# Changing a minibinder against a GspH domain protein

The starting design was an 85-residue minibinder that sat with three helices against a loop-rich surface of its target, a general secretion pathway GspH domain-containing protein from Comamonas.

Target: MVRSAMSSAAGEFQASVLRARNEAANKNICTTMCLSTTTNADAPSCDTKGENDWQKGWIIFLNLDCDSSLNSPKKSNDVFFVRQDGDPNILIQSQSSPAVRKISFNSRGYNALSNATELDLIYQTSNNINTKKYGINICLDALGRTRLIPGNNSCSNYK

Starting binder: DDSYANFFQTPQQAYDFAKNIYRYFRRGDATLDDLEYAFKAVRAFLEKAKRRGLPPDYKDKNGDVSLKDLYDLYYVLRDVIREHQ

This is the structural model for those sequences.
């Protein structure tokens, strides 16, 4: 049950990353996928207030100027994917400093973020106790490739 | 256009991207075309920084990589690419 829920959440995040990358290639533009706490607004935008848990929601939008710093889509119709907030017992967060809260792709599928990015899926029990037993880490590299690895492994060793 | 230059916001981002591509290239996991892209992307960022008059020791407040460090990587990439042409 927990293992299945964790795998499903990881797969959903990975599918969104692939969707952002593929859309950038298909439209020959840049895209941005970002953590968003305004997913039910008319004009959703990237969170700028320090949220680190992607289970609060995310959006993917067209980034025509290819400006990886962009947080507010230039037009509301540039947003082509919205994921509402998810299971509160599953956290999806980076441990890096600064936290990874935005992922951009260019038309060749390259990722704008530094180094092999690691997003950790952590199950939080009903007592708010985090368990790493069923953890999954999502690795994203500069070539735009993703891989799911066990939570006790590091993306820095990803092959 | 200048899509390469706007894709990276800091010297750290450009450096880390190109360093990773170079590492993948050395181990056979990326192609010469990938390395040439990384070289062009770094060059575009450096040209933008030069037009803005940024000094060689410029770096993001949260980063460890200066423009000087990025120029050093640029010349490494240039030389590696020349060896393979």
């Amino acid at each position: 049950m927990v293992r299945s829920a964790m795998s499903s959440a990881a797969g959903e995040f990975q599918a969104s990353v692939l969707r952002a990358r593929n859309e950038a290639a298909n439209k020959n533009i840049c895209t941005t996928m970002c953590l968003s706490t305004t997913t039910n607004a008319d004009a959703p935008s990237c969170d700028t207030k320090g949220e680190n848990d992607w289970q609060k929601g995310w959006i993917i939008f067209l980034n025509l100027d290819c400006d990886s710093s962009l947080n507010s889509p230039k037009k509301s119709n540039d947003v082509f994917f919205v994921r509402q907030d998810g299971d509160p017992n599953i956290l999806i967060q980076s441990q890096s400093s600064p936290a990874v809260r935005k992922i951009s792709f260019n038309s060749r599928g390259y990722n704008a973020l530094s180094n092999a990015t690691e997003l950790d899926l952590i199950y939080q029990t009903s007592n708010n106790i985090n368990t790493k037993k069923y953890g999954i880490n999502i690795c994203l590299d500069a070539l735009g490739r993703t891989r799911l690895i066990p939570g006790n492994n590091s993306c820095s060793n990803y092959k | 256009d200048d899509s390469y230059a706007n894709f990276f916001q800091t010297p750290q981002q450009a450096y880390d991207f190109a360093k990773n591509i170079y590492r993948y290239f050395r181990r056979g996991d990326a192609t010469l075309d990938d390395l040439e892209y990384a070289f062009k992307a770094v060059r575009a960022f450096l040209e933008k920084a030069k037009r803005r008059g940024l000094p060689p020791d410029y770096k993001d407040k949260n980063g460890d990589v200066s423009l000087k460090d990025l120029y050093d990587l640029y010349y490494v990439l240039r030389d590696v690419i020349r060896e393979h042409q």

The binder's first helix set Phe7 among the target's loops. Its second laid Phe17, Ile21 and Tyr24 across target Tyr110, Asp141, Ala142 and Leu143, and its third reached target Tyr110 through Asp34 and Tyr37. All structures and binding effects here were computed, not measured, and may be mistaken.

## D29Y+Y37K

Binder Asp29, in a loop, formed a salt bridge with target Arg145, while Tyr37 leaned on target Arg108 and Tyr110. The calculation strongly disfavored replacing them. No reliable pose emerged, so the lost charge pairing was only a possible cause.

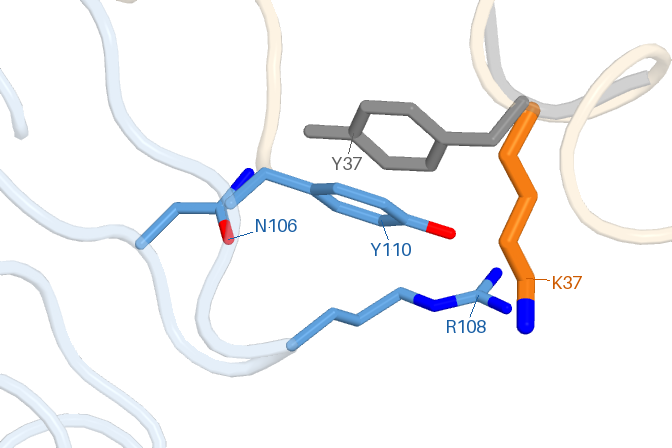
Y37K, overlaid on the earlier pose, near target Asn106, Arg108 and Tyr110, with the old side chain gray, the new orange and target residues blue. These views use one predicted model apiece and draw its polar contacts as dashes; the discussion ignores those that don't recur across predictions.

## N6Y+F7L

In the first helix, Asn6 grazed target residues 65–68, and Phe7 nestled among target Cys30, Cys66, residues 104–106 and residues 110–112. Predicted binding stayed about level, and the starting design was kept. Tyr6 brushed target Cys66 and Leu7 packed only against target Ala112, suggesting that the phenyl ring contributed less than its contacts implied.

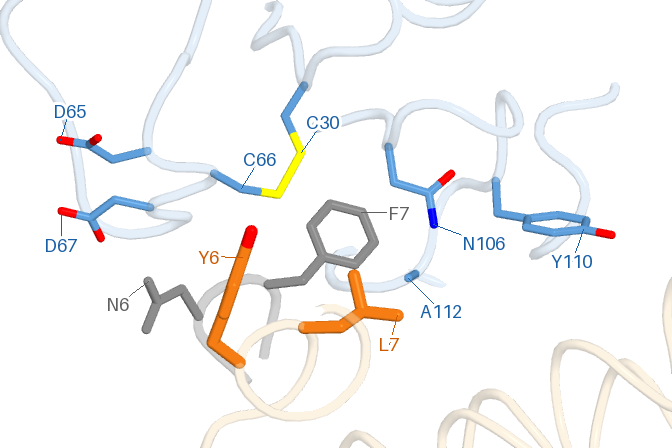
N6Y+F7L near target Cys66, Asn106 and Ala112.

## S3G+D29E

Ser3, in the first helix, skimmed target Cys66, and Asp29 paired with target Arg145. This step was computed to be neutral and was not retained. Gly3 made the same faint contact and Glu29 preserved the salt bridge, so either acid apparently served.

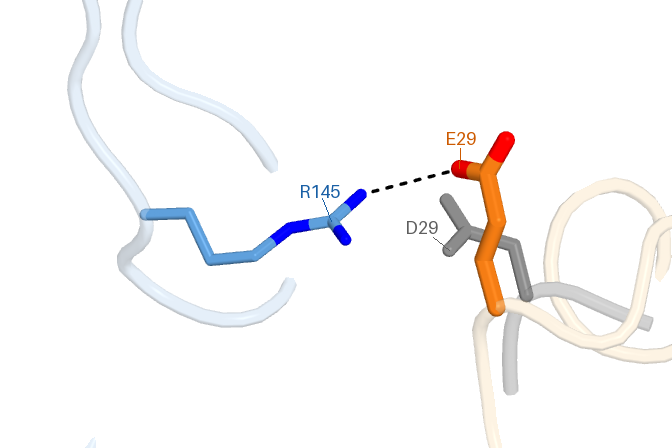
D29E beside target Arg145.

## D16Y+Y37V

Asp16, in the second helix, lightly touched target Ser114 and Asn115, while Tyr37 rested on target Arg108 and Tyr110. The calculation showed little preference, leaving the running best unchanged. Tyr16 met target Asn115 and Val37 still reached target Tyr110. Perhaps a smaller hydrophobic group sufficed at 37, or gains offset losses.

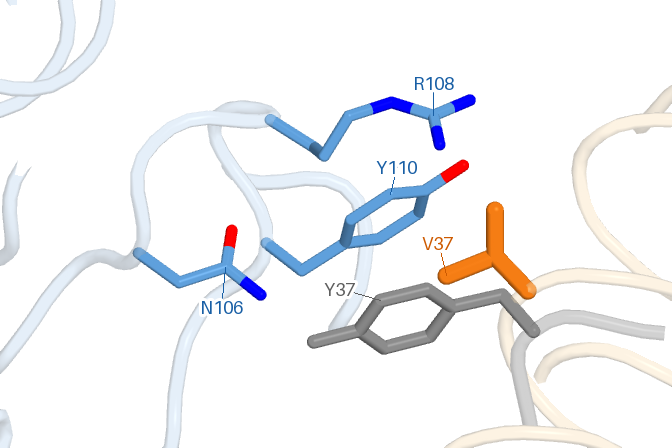
Y37V near target Asn106, Arg108 and Tyr110.

## F7Q+N20S

Binder Phe7 lay among the target loops bearing Cys66 and Asn106, and the second helix's Asn20 hydrogen-bonded to target Asn115. The pair was predicted to boost binding and became the running best.

Gln7 hydrogen-bonded to target Asn106 and, through its backbone, to target Cys66 and Ser68. Ser20 lost its predecessor's bond, while binder Tyr24 gained packing against target Lys159. An amide may have suited these partly polar loops better than a ring, though neither change was tested alone.

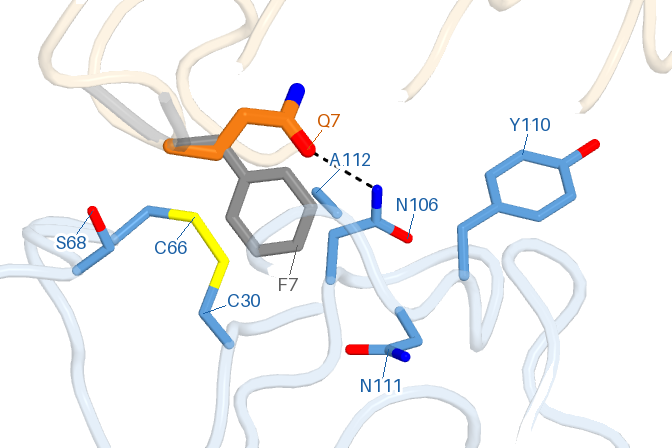
F7Q among target Cys66, Ser68, Asn106 and Ala112.

## D1T+I21Y

The binder's terminal Asp1 had no lasting contact, whereas Ile21 packed against target Ala142 and Leu143. The predicted effect was strongly negative, with no dependable pose. Tyrosine was plausibly too bulky for that nonpolar patch.

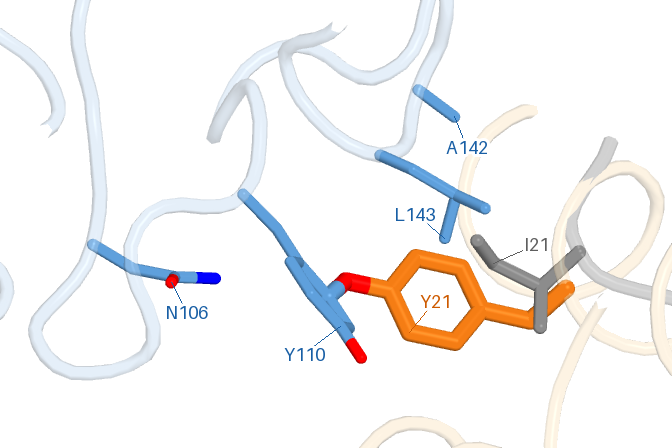
I21Y near target Tyr110, Ala142 and Leu143.

## Q12E+Q13A

In the second helix, Gln12 had no steady partner and Gln13 grazed target Ala112 and Leu113. The variant outperformed the running best in silico, and both changes were carried forward. Neither new residue engaged the target, so direct contacts did not explain the gain. Binder Arg27 no longer lay close to target Arg145, possibly easing repulsion.

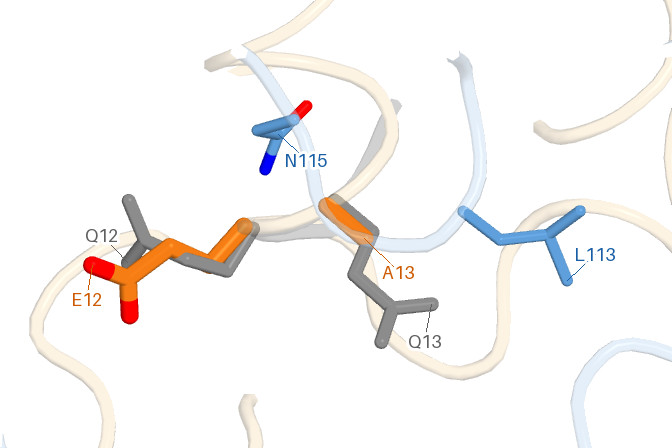
Q12E+Q13A with target Leu113 and Asn115.

## Q7E+R23E

Binder Gln7 hydrogen-bonded to target Cys66, Ser68 and Asn106, and the second helix's Arg23 to the backbone of target Lys159. These changes were computed to be highly unfavorable. Glu7 kept the Asn106 bond but lost its backbone bonds, and Glu23 disengaged. A carboxylate cannot donate hydrogen bonds as glutamine and arginine can, which may have mattered at both sites.

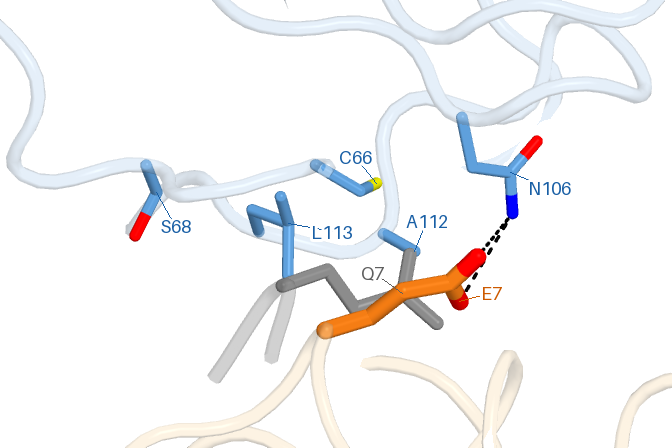
Q7E near target Cys66, Ser68 and Asn106.

## Q7E+I21L

This step changed Gln7, with those same bonds, alongside Ile21, which rested on target Ala142 and Leu143. It was predicted to diminish binding. Leu21 kept that packing and added target Tyr110, but Glu7 again lost its backbone bonds, making glutamate the likelier cause.

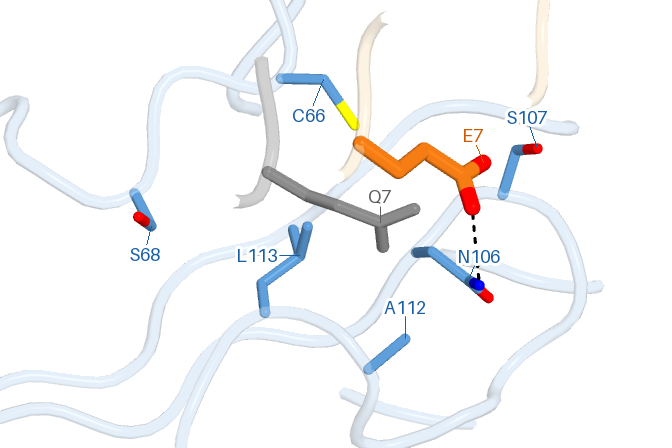
Q7E with target Ser68, Asn106, Ser107 and Leu113.

## F17Y+D29E

Binder Phe17 lay against target Tyr110, Asn111, Ala112 and Ala142, while Asp29 held target Arg145 by a salt bridge and a backbone hydrogen bond. The variant greatly underperformed in silico.

Tyr17 hydrogen-bonded to target Asn106 but packed only on Tyr110, and binder Ile21 slipped off target Ala142 and Leu143. Glu29 retained just the salt bridge. Since D29E had been tolerated earlier, the added hydroxyl probably disturbed the nonpolar fit.

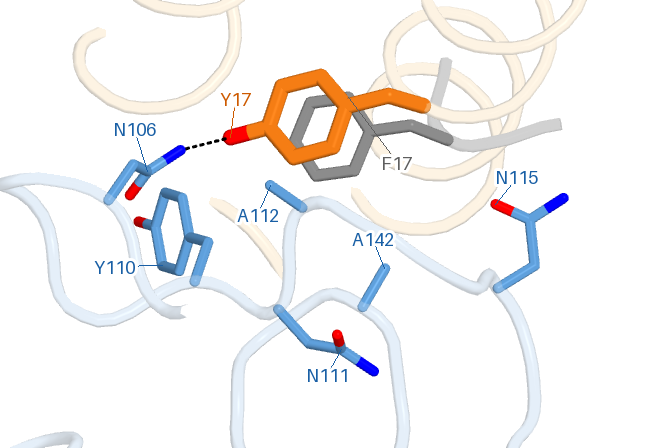
F17Y near target Asn106, Tyr110 and Ala142.

## F17M+I21V

Binder Phe17 and Ile21, a helical turn apart, together covered target Tyr110, Ala142 and Leu143. Their replacement was heavily disfavored by the calculation. Met17 and Val21 only skimmed the surface, suggesting that a flexible chain and a shortened neighbor left the patch underfilled.

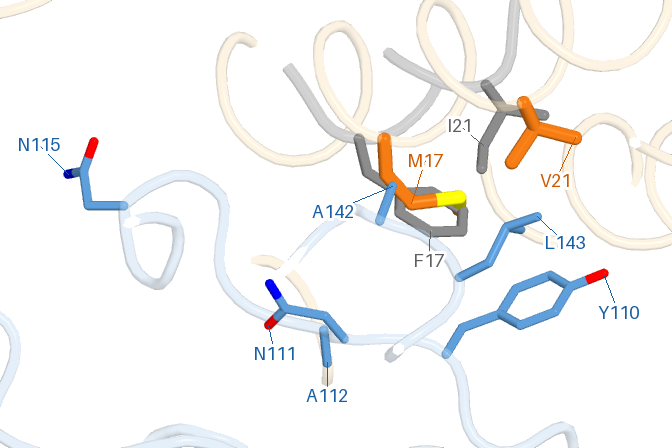
F17M+I21V facing target Tyr110, Ala142 and Leu143.

## Q7F+R27L

Binder Gln7 bonded to target Cys66, Ser68 and Asn106, while Arg27, in the second helix, brushed target Asn157. Binding was predicted to diminish sharply. Phe7 recovered its broad packing but lacked the Asn106 hydrogen bond, and Leu27 found no partner. Binder Phe17, Arg23 and Tyr24 also lost contacts, so the second helix may have seated less well.

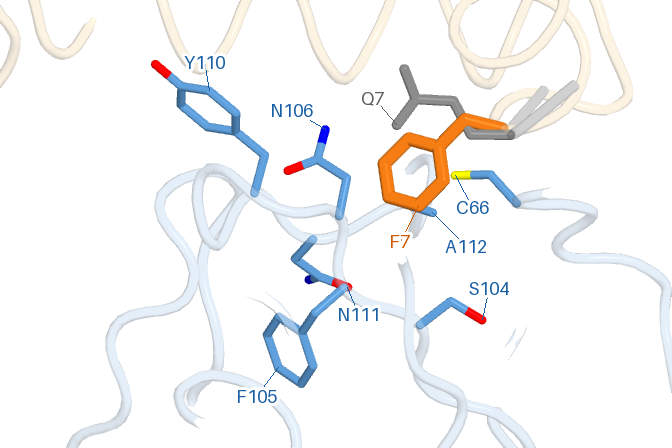
Q7F among target Cys66, Phe105, Asn106 and Tyr110.

## N6Q+F17E

Binder Asn6 shared a backbone hydrogen bond with target Ser68, and Phe17 covered the patch around target Tyr110 and Ala142. The predicted effect was severely negative, and the binder could not be placed with confidence. Burying a charge in the ring's place was the likely cost.

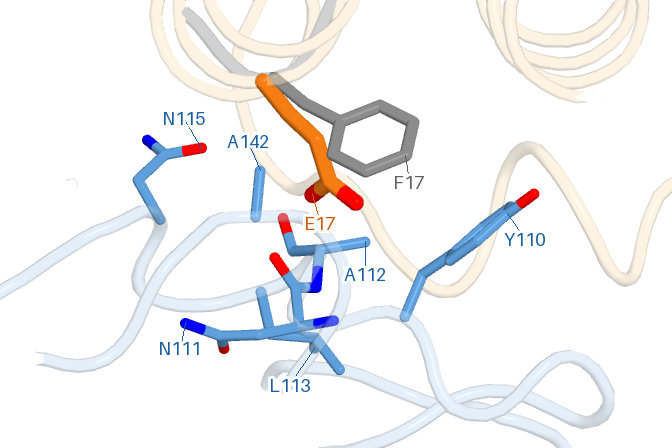
F17E, overlaid on the earlier pose, near target Tyr110, Ala112 and Ala142.

## Q9Y+D29L

In the binder's loops, Gln9 hydrogen-bonded to target Ser68 and touched target Ser69, while Asp29 paired with target Arg145. The combination was computed to be very unfavorable, with no trustworthy pose. As with D29Y, removing the acid was a reasonable suspect, though never isolated.

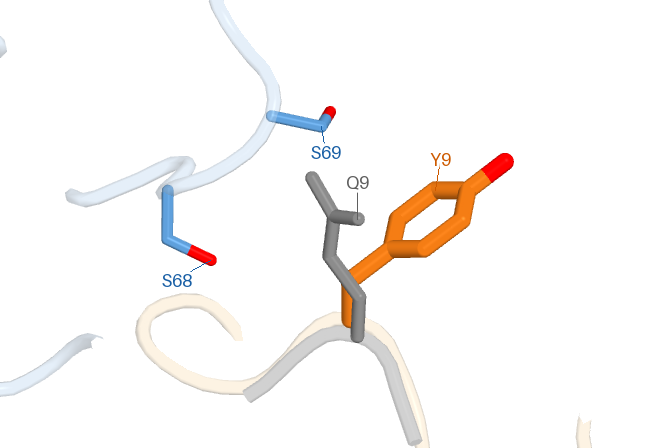
Q9Y beside target Ser68 and Ser69.

## Q9G+I21V

Binder Gln9 contacted target Ser68 and Ser69, and binder Ile21 lay on target Ala142 and Leu143. The calculation favored shrinking both, giving a new running best.

Gly9 merely grazed target Leu113, and Val21 target Leu143. Binder Gln7, however, traded its hydrogen bond with target Asn106 for bonds to the side chain and backbone of target Ser107. Glycine's flexibility may have allowed that shift, with valine tolerable while Phe17 remained.

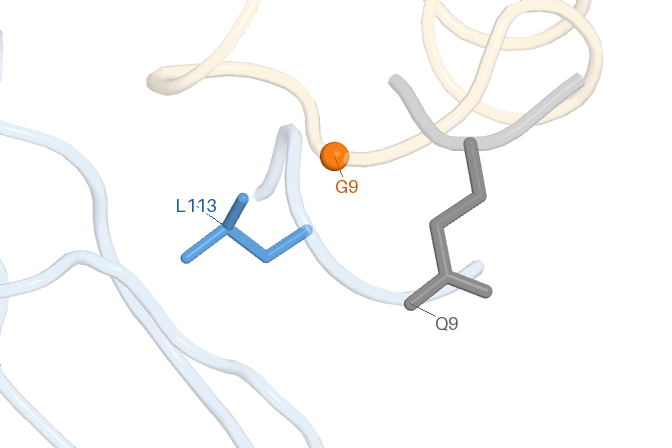
Q9G near target Leu113, with the old binder overlaid on the new pose.

## Q7E+Y37E

Binder Gln7 now bonded to target Ser107, and Tyr37 still leaned on target Arg108 and Tyr110. In silico, the variant underperformed by a wide margin. Glu37 formed a salt bridge with Arg108, but Glu7 bonded to target Asn106 instead of Ser107. The new charge pair apparently could not offset losing the amide, the ring, or both.

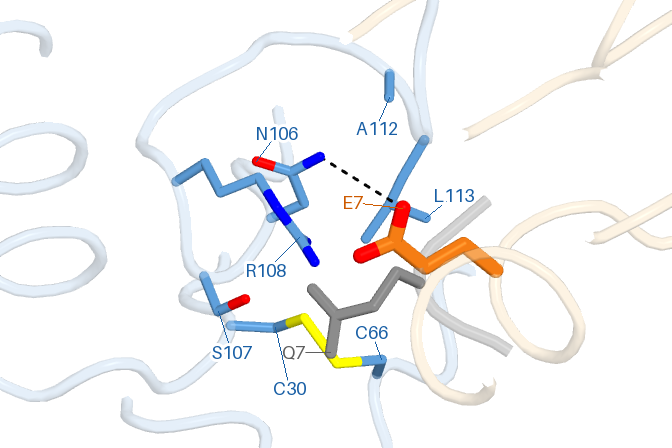
Q7E near target Asn106, Ser107 and Leu113.

## F7Q+N20S+Q12E+Q13A+Q9G+I21V

The overall best design carried these six changes. It far outperformed the start in silico, with a confidently predicted interface.

Final binder: DDSYANQFGTPEAAYDFAKSVYRYFRRGDATLDDLEYAFKAVRAFLEKAKRRGLPPDYKDKNGDVSLKDLYDLYYVLRDVIREHQ

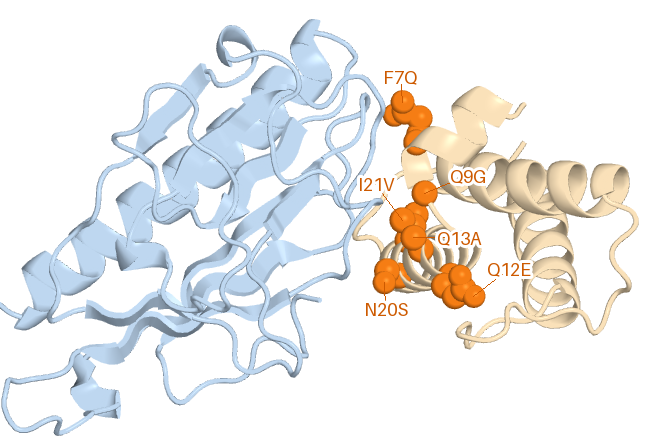
The final complex, with the target pale blue, the binder pale orange and side chains that differ from the start as orange spheres.

The predictions favored a nonpolar center, with binder Phe17 on target Tyr110, Ala112, Ala142 and Leu143, and a modest aliphatic side chain at 21. Flanking binder aromatics added packing: Phe8 on target Ala112, Tyr24 around target Ala142, and Tyr37, where valine also seemed tolerable, on target Arg108 and Tyr110.

Around that center, they favored an amide at binder position 7 for target Ser107 and an acid at 29 for target Arg145. Binder Arg23 and Asp34 supplied hydrogen bonds to the target's Lys159 backbone and Tyr110, respectively. Although every change was tested with a partner, the predictions argued against glutamate at 7, replacing Phe17, a bulky ring at 21, and removing the charge at 29.